# Fitting a nanobody to HCH_05838

How can a binder cover hydrophobic side chains while satisfying the charges and backbone groups around them? That is the problem posed by this site on the UPF0250 protein HCH_05838 from Hahella chejuensis, which spans a helix, several strands and an N-terminal loop.

Target sequence: MTDSQKEAPKIEFPCDYPLKVIGVAGPDFQEVVATIVRAHAPEFDASSIDALDSRNGKYLSLRFSIQAQSEEHIRRLFLDLKAHSAVQMVL

Starting nanobody: QLQLVETGGGLVKPGGSLRLSCVVSGFTIYPYALAWVRQAPGKELEWVSSINEYFGFTYYEDSVKGRFTISTDNAKNTLYLQMSSLKPEDTAVYYCARDSQRDDGYDYWGQGTQVTVSS

Co-folded model of the target and the binder:
């Protein structure tokens, strides 16, 4: 019939979950993020991070994925990332 | 098929309030973040606020913290920006946008809605 608006899907676990972490550009920022991510996802390969300067080089944006096991797994990672002073946003 | 449409802009006096709406059609929310971005006359685009729709985390640019609230209504597939204590500096075209999974930008944008804060 007519296309309906899509409902919000449930996330099926385990899955590859994409994250974007934005923070103040600095020499250690990527390794700080990788260290936090490895604590939550030991299989995480830090070389898989795609990094890009944002806002005229003031910020660094890191894109990567983890093998997420549950909503709580993702939530704990988000909270730990957000708690770090260099991290501005986790998306 | 994917569409974002903003409404709710207008002329308001300093100290006033407005609620912007962005009706979203044609996409699943997982794993996307949504944002409000504004552009004042003659200025670059300025990020205002973002929400991680699935987990409900919210973020605000410092100058709007405490005055603006981002939210969603999943039943209406709508993103909101409640603006309070408006200042002339908030005058801009406001856009809703979807954060891109493929790069550091936004892959879909609304047409924008004008907010003018003036005596």
């Amino acid at each position: 019939m007519t296309d309906s608006q899509k409902e919000a899907p449930k996330i099926e676990f385990p899955c590859d979950y994409p994250l974007k972490v934005i923070g103040v550009a600095g020499p250690d920022f990527q390794e700080v993020v990788a260290t936090i991510v490895r604590a939550h996802a030991p299989e995480f390969d830090a070389s898989s991070i795609d990094a890009l300067d944002s806002r005229n080089g003031k910020y660094l944006s890191l894109r990567f994925s983890i093998q997420a096991q549950s909503e709580e797994h993702i939530r704990r990672l988000f909270l730990d990332l957000k708690a770090h002073s260099a991290v501005q946003m986790v998306l | 098929q994917l569409q974002l449409v903003e409404t709710g802009g207008g002329l308001v006096k300093p100290g006033g309030s407005l609620r912007l709406s962005c009706v979203v059609s044609g996409f699943t929310i997982y794993p996307y973040a949504l944002a409000w971005v504004r552009q004042a006359p003659g200025k670059e685009l300025e990020w205002v606020s973002s929400i991680n729709e699935y987990f409900g985390f919210t973020y605000y640019e410092d100058s709007v913290k405490g005055r603006f609230t981002i939210s969603t209504d999943n039943a209406k597939n709508t993103l909101y920006l409640q603006m309070s204590s408006l200042k002339p500096e908030d005058t801009a075209v406001y856009y809703c946008a979807r954060d891109s999974q493929r790069d550091d930008g936004y892959d879909y944008w609304g047409q924008g809605t004008q907010v003018t804060v003036s005596s």

All structures and binding effects here come from evaluating computer models, not from measurement. Numbering is sequential along each chain, without an antibody scheme.

Initially, the binder's CDR1 meets the target's loop, CDR2 covers the helix and last strand, and CDR3 lies near target K20 and R63. Each step mutates the template, meaning the best binder so far.

## Step 1: A33P and N52V

Problem: Estimate whether A33P with N52V improves, impairs or maintains binding.

Solution: It likely maintains binding, so the template stays. In CDR1, P33 rests on target L91 as alanine does. In CDR2, V52 packs against that leucine, which asparagine only grazes. However, the binder shifts, and its Y54 loses target I11.

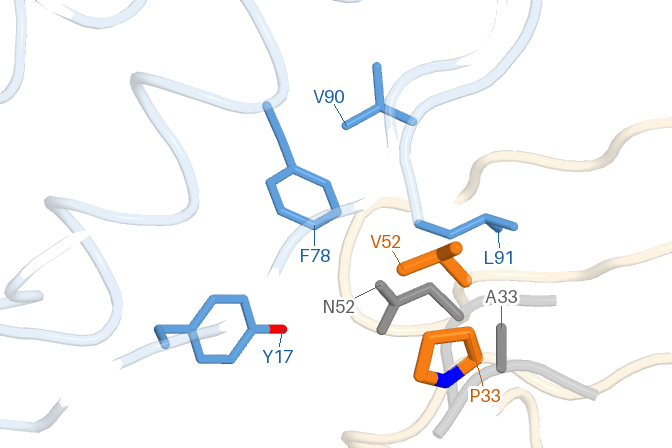
A33P and N52V near target F78 and L91, with old side chains gray, new ones orange and target residues blue. Here and below, any dashes link polar atoms that lie close in one sampled model; only those that persist from model to model count as bonds in the text.

## Step 2: T28A

Problem: Does T28A reduce the binder's affinity?

Solution: No, predicted affinity seems steady, and the template is unchanged. This CDR1 alanine sits against target P9, which threonine only brushes, but binder Y54 loses a backbone hydrogen bond to the target.

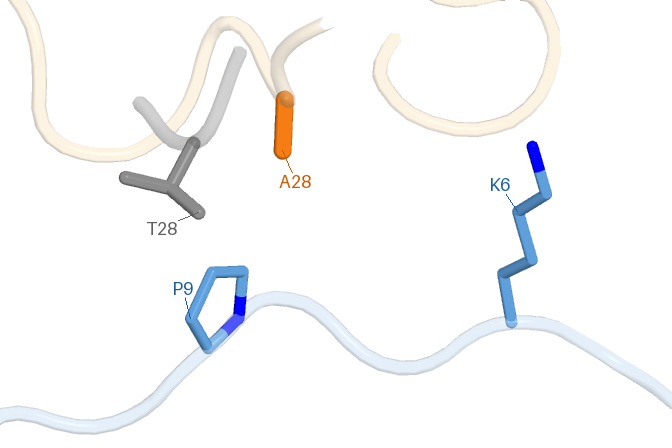
T28A beside target K6 and P9.

## Step 3: R102Y

Problem: Is the R102Y variant expected to keep, gain or lose binding?

Solution: It is expected to keep it, and is not adopted. This CDR3 position trades a backbone hydrogen bond with target R63 for packing against target P18, apparently an even exchange.

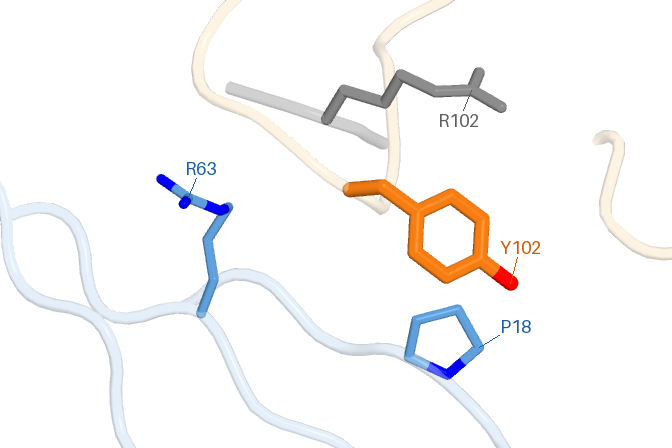
R102Y with target P18 and R63.

## Step 4: Y30I

Problem: If we make Y30I, do we lose affinity?

Solution: No, modelled affinity is kept, and the template stands. Both CDR1 side chains lie against target P9, suggesting that this contact needs no aromatic ring.

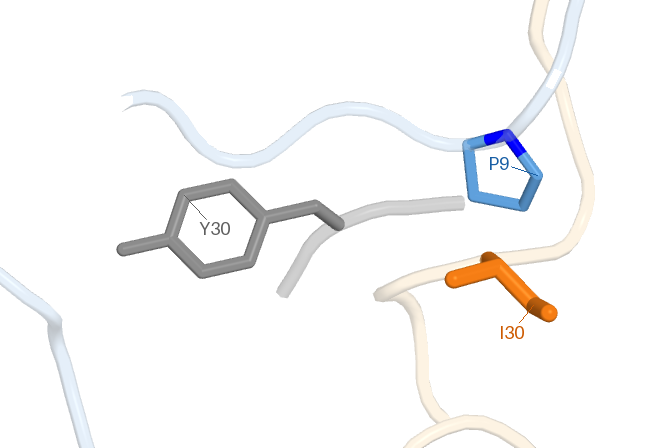
Y30I near target P9, with the old binder laid onto the new pose.

## Step 5: T28A and Y54R

Problem: So if I introduce T28A and Y54R, does binding go down?

Solution: No, predicted binding holds steady, and neither mutation is adopted. In CDR2, R54 replaces tyrosine's hydrogen bond to target E71 with a salt bridge, and bonds to the target backbone at P9 instead of I11. The binder shifts, and its A28 has no stable contact.

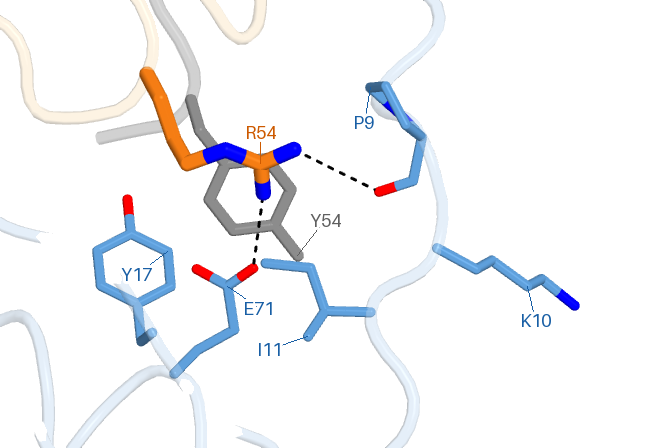
Y54R among target P9, I11 and E71.

## Step 6: Y54R and F55L

Problem: Estimate whether Y54R with F55L improves, impairs or maintains binding.

Solution: It probably impairs predicted binding, though with some doubt, and the template stays. Binder R54 again pairs with target E71. Its neighbour L55 touches target F78 but gives up phenylalanine's packing against target Y17, E71 and I74. Since step 5 tolerates arginine, the missing ring is the likelier cause.

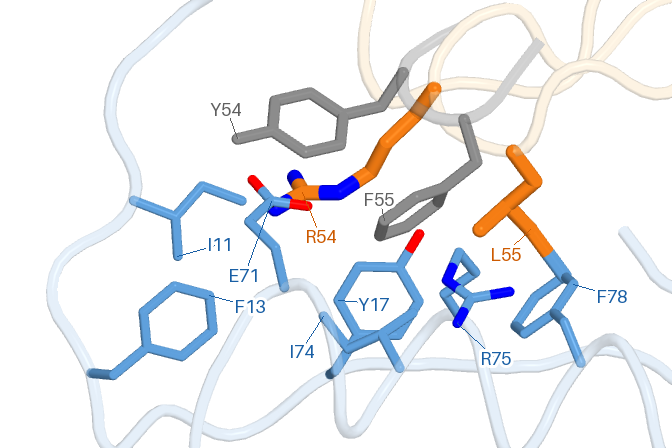
Y54R and F55L near target Y17, E71, I74 and F78.

## Step 7: L34M, Y54R and F55L

Problem: Do L34M, Y54R and F55L reduce affinity?

Solution: Yes, predicted affinity decreases, so we keep the template. M34 in CDR1, like the leucine it replaces, makes no lasting target contact. Binder R54 pairs with target E71, and binder L55 reaches target I74 and F78. The pose moves, however, and binder A33 and Y59 lose target L91. Again, leucine seems a poor substitute for the ring.

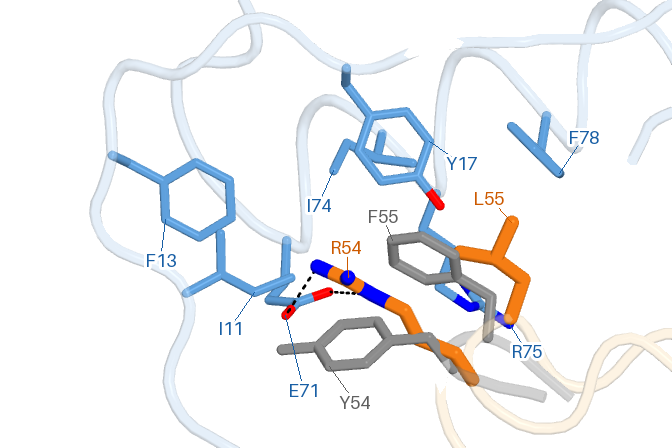
Y54R and F55L with target I11, E71, I74 and F78.

## Step 8: Y59L and R102E

Problem: Should a variant with Y59L and R102E keep, gain or lose binding?

Solution: It is predicted to lose binding and is dropped. Its pose is too uncertain to show new contacts. In the template, CDR2's Y59 lies against target K82 and M89 through L91, and hydrogen-bonds to the target V90 backbone. Leucine lacks the ring and hydroxyl, while R102E reverses a charge near target R63. Either could matter.

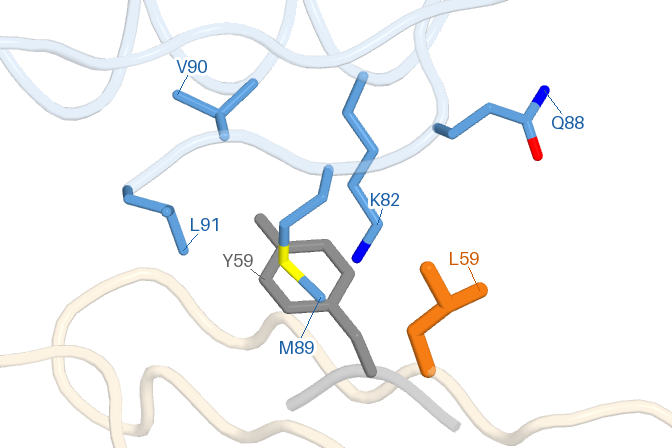
Y59L beside target K82, M89, V90 and L91.

## Step 9: D99P

Problem: If we make D99P, do we lose affinity?

Solution: No, we gain predicted affinity, and this becomes the template. This CDR3 position gives up a salt bridge with target K20 to pack against target L91, which binder A33 and Y59 release. Nonpolar contact may be worth more here than a charge that is costly to strip of water. Proline may also stiffen the loop.

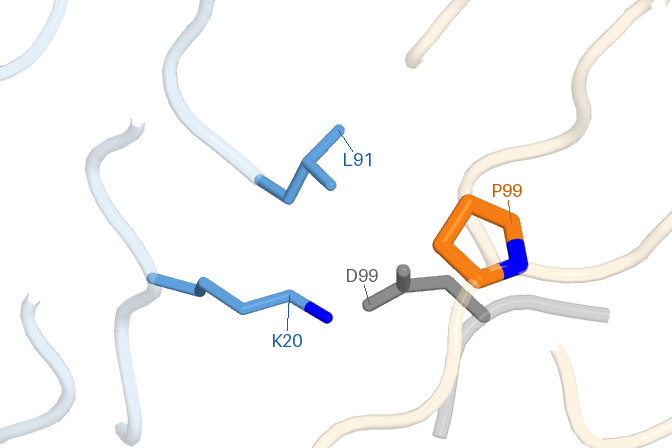
D99P with target K20 and L91.

## Step 10: D104Y

Problem: So if I introduce D104Y, does binding go down?

Solution: Yes, computed binding drops, so aspartate stays. In the current template, this CDR3 residue only skims the target. Tyrosine packs along target D53, S54 and R55 and bonds to the R55 backbone, but binder W47 loses target M89 and binder Y54 loses its bond to target I11. Local gains may cost the fit elsewhere.

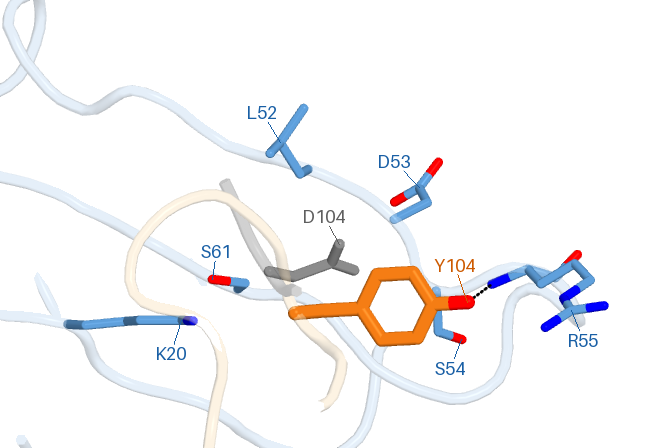
D104Y near target D53, S54 and R55.

## Step 11: A33P, N52V, Y54R and Q101M

Problem: Estimate whether combining A33P, N52V, Y54R and Q101M improves, impairs or maintains binding.

Solution: It improves predicted binding, and all four enter the template. In CDR3, M101 nestles against target L19, K20 and L91, whereas glutamine hardly reaches the target. Binder P33 and V52 also close around L91, and binder R54 forms its salt bridge with target E71. The first three mutations are neutral in steps 1 and 5, which hints at methionine, but they may also cooperate with each other or with binder P99.

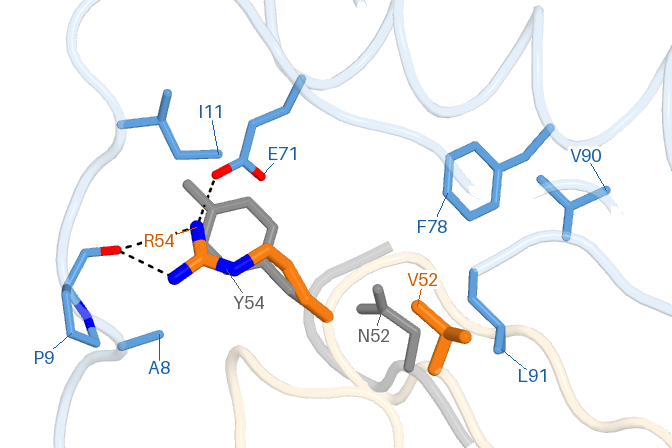
Y54R and N52V among target P9, E71, F78 and L91.

## Step 12: R54V, F57W and Y59F

Problem: Do R54V, F57W and Y59F reduce affinity?

Solution: Yes, predicted affinity falls sharply, and the template stands. No reliable pose emerges, so we can only reason from the old CDR2 contacts. Valine cannot form the salt bridge to target E71, tryptophan may crowd target F78, L79 and K82, and phenylalanine lacks the hydroxyl that presumably bonds to target V90.

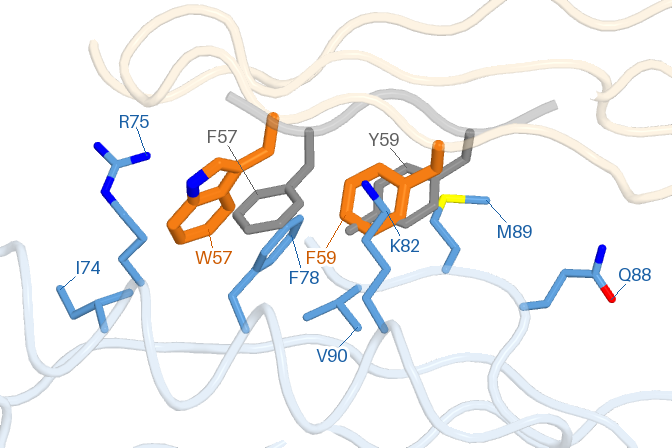
Y59F and F57W near target F78, K82 and V90.

## Step 13: L34M and D103S

Problem: Is a variant with L34M and D103S expected to keep, gain or lose binding?

Solution: It is expected to gain slightly, and becomes the template. Binder position 34 still has no stable target contact, and S103 in CDR3 retains the backbone hydrogen bond to target K20. The contacts do not explain the gain.

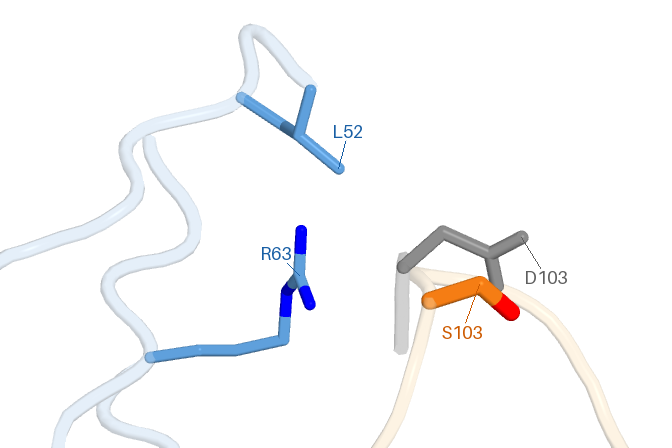
D103S with target L52 and R63.

## Step 14: Y30I, F55N, R102Q and D104S

Problem: If we make Y30I, F55N, R102Q and D104S, do we lose affinity?

Solution: Yes, modelled affinity falls steeply, and the set is discarded. The variant cannot be placed with confidence. The template's F55 lies among target Y17, I74 and F78, a hydrophobic patch ill suited to asparagine. That makes F55N a suspect, but the other mutations may disturb contacts with target A8, R63 and S61.

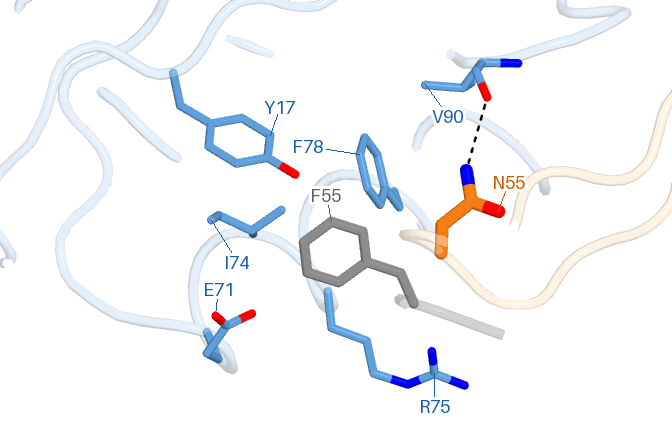
F55N among target Y17, I74 and F78.

## Step 15: T28A, Y30I and S103T

Problem: So if I introduce T28A, Y30I and S103T, does binding go down?

Solution: No, predicted binding rises slightly, and all three join the template. Binder A28 gives up threonine's packing against target K6, while binder I30 and T103 preserve the contacts with target A8 and K20, respectively. Nothing here clearly accounts for the rise.

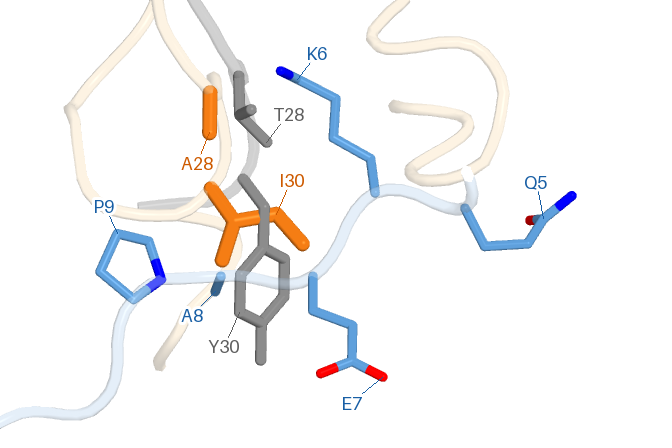
T28A and Y30I beside target K6, A8 and P9.

## Step 16: A28S, P31G, V52S and T103S

Problem: Estimate whether combining A28S, P31G, V52S and T103S improves, impairs or maintains binding.

Solution: It impairs predicted binding, so the template stays. G31 in CDR1 loosens proline's contact with target P9, and S52 in CDR2 loses valine's packing against target F78 and L91. Contacts at binder positions 28 and 103 are unchanged, although binder R102 loses its bond to target R63. Reduced nonpolar packing is a plausible cause.

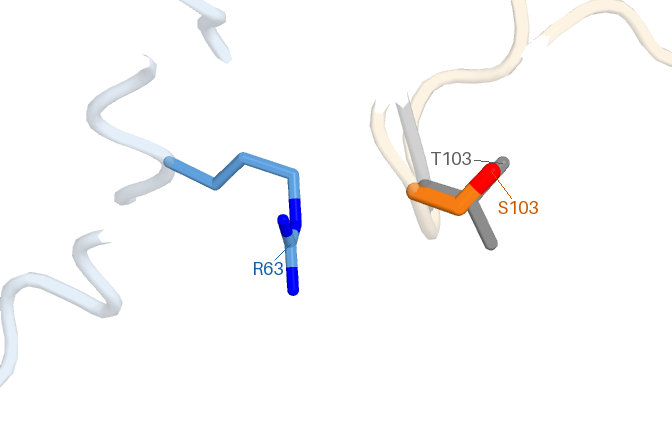
T103S near target R63.

## What this target wants

The best design is the template from step 15, with far better predicted binding than the start and a moderately confident interface. It carries T28A, Y30I, A33P, L34M, N52V, Y54R, D99P, Q101M and D103T.

Final sequence: QLQLVETGGGLVKPGGSLRLSCVVSGFAIIPYPMAWVRQAPGKELEWVSSIVERFGFTYYEDSVKGRFTISTDNAKNTLYLQMSSLKPEDTAVYYCARPSMRTDGYDYWGQGTQVTVSS

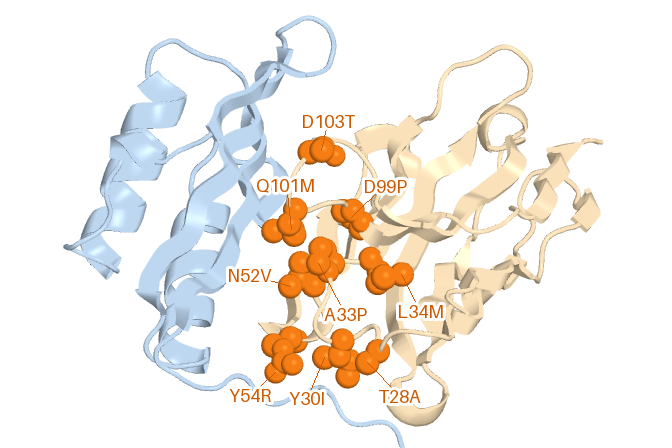
The final complex, with the target pale blue, the binder pale orange and side chains that differ from the start as orange spheres.

The predictions favor nonpolar side chains around target L91, supplied by binder P33, V52, P99 and M101. Of these, only P99 shows a benefit in isolation. They also favor an aromatic CDR2, with F55 and F57 against the target helix and Y59 bonding to the target V90 backbone.

Polar contacts complete the modelled interface. Binder position 54 suits arginine or tyrosine, either of which engages target E71. The CDR3 backbone bonds to target K20 and R63, and binder D104 bonds to target S61. Binder positions 28 and 30 appear more forgiving.

The predictions argue against tyrosine at binder position 104. Less directly, because these mutations come in groups, they also discourage removing the ring at 55, replacing tyrosine at 59, enlarging 57, or giving up packing at 31 and 52.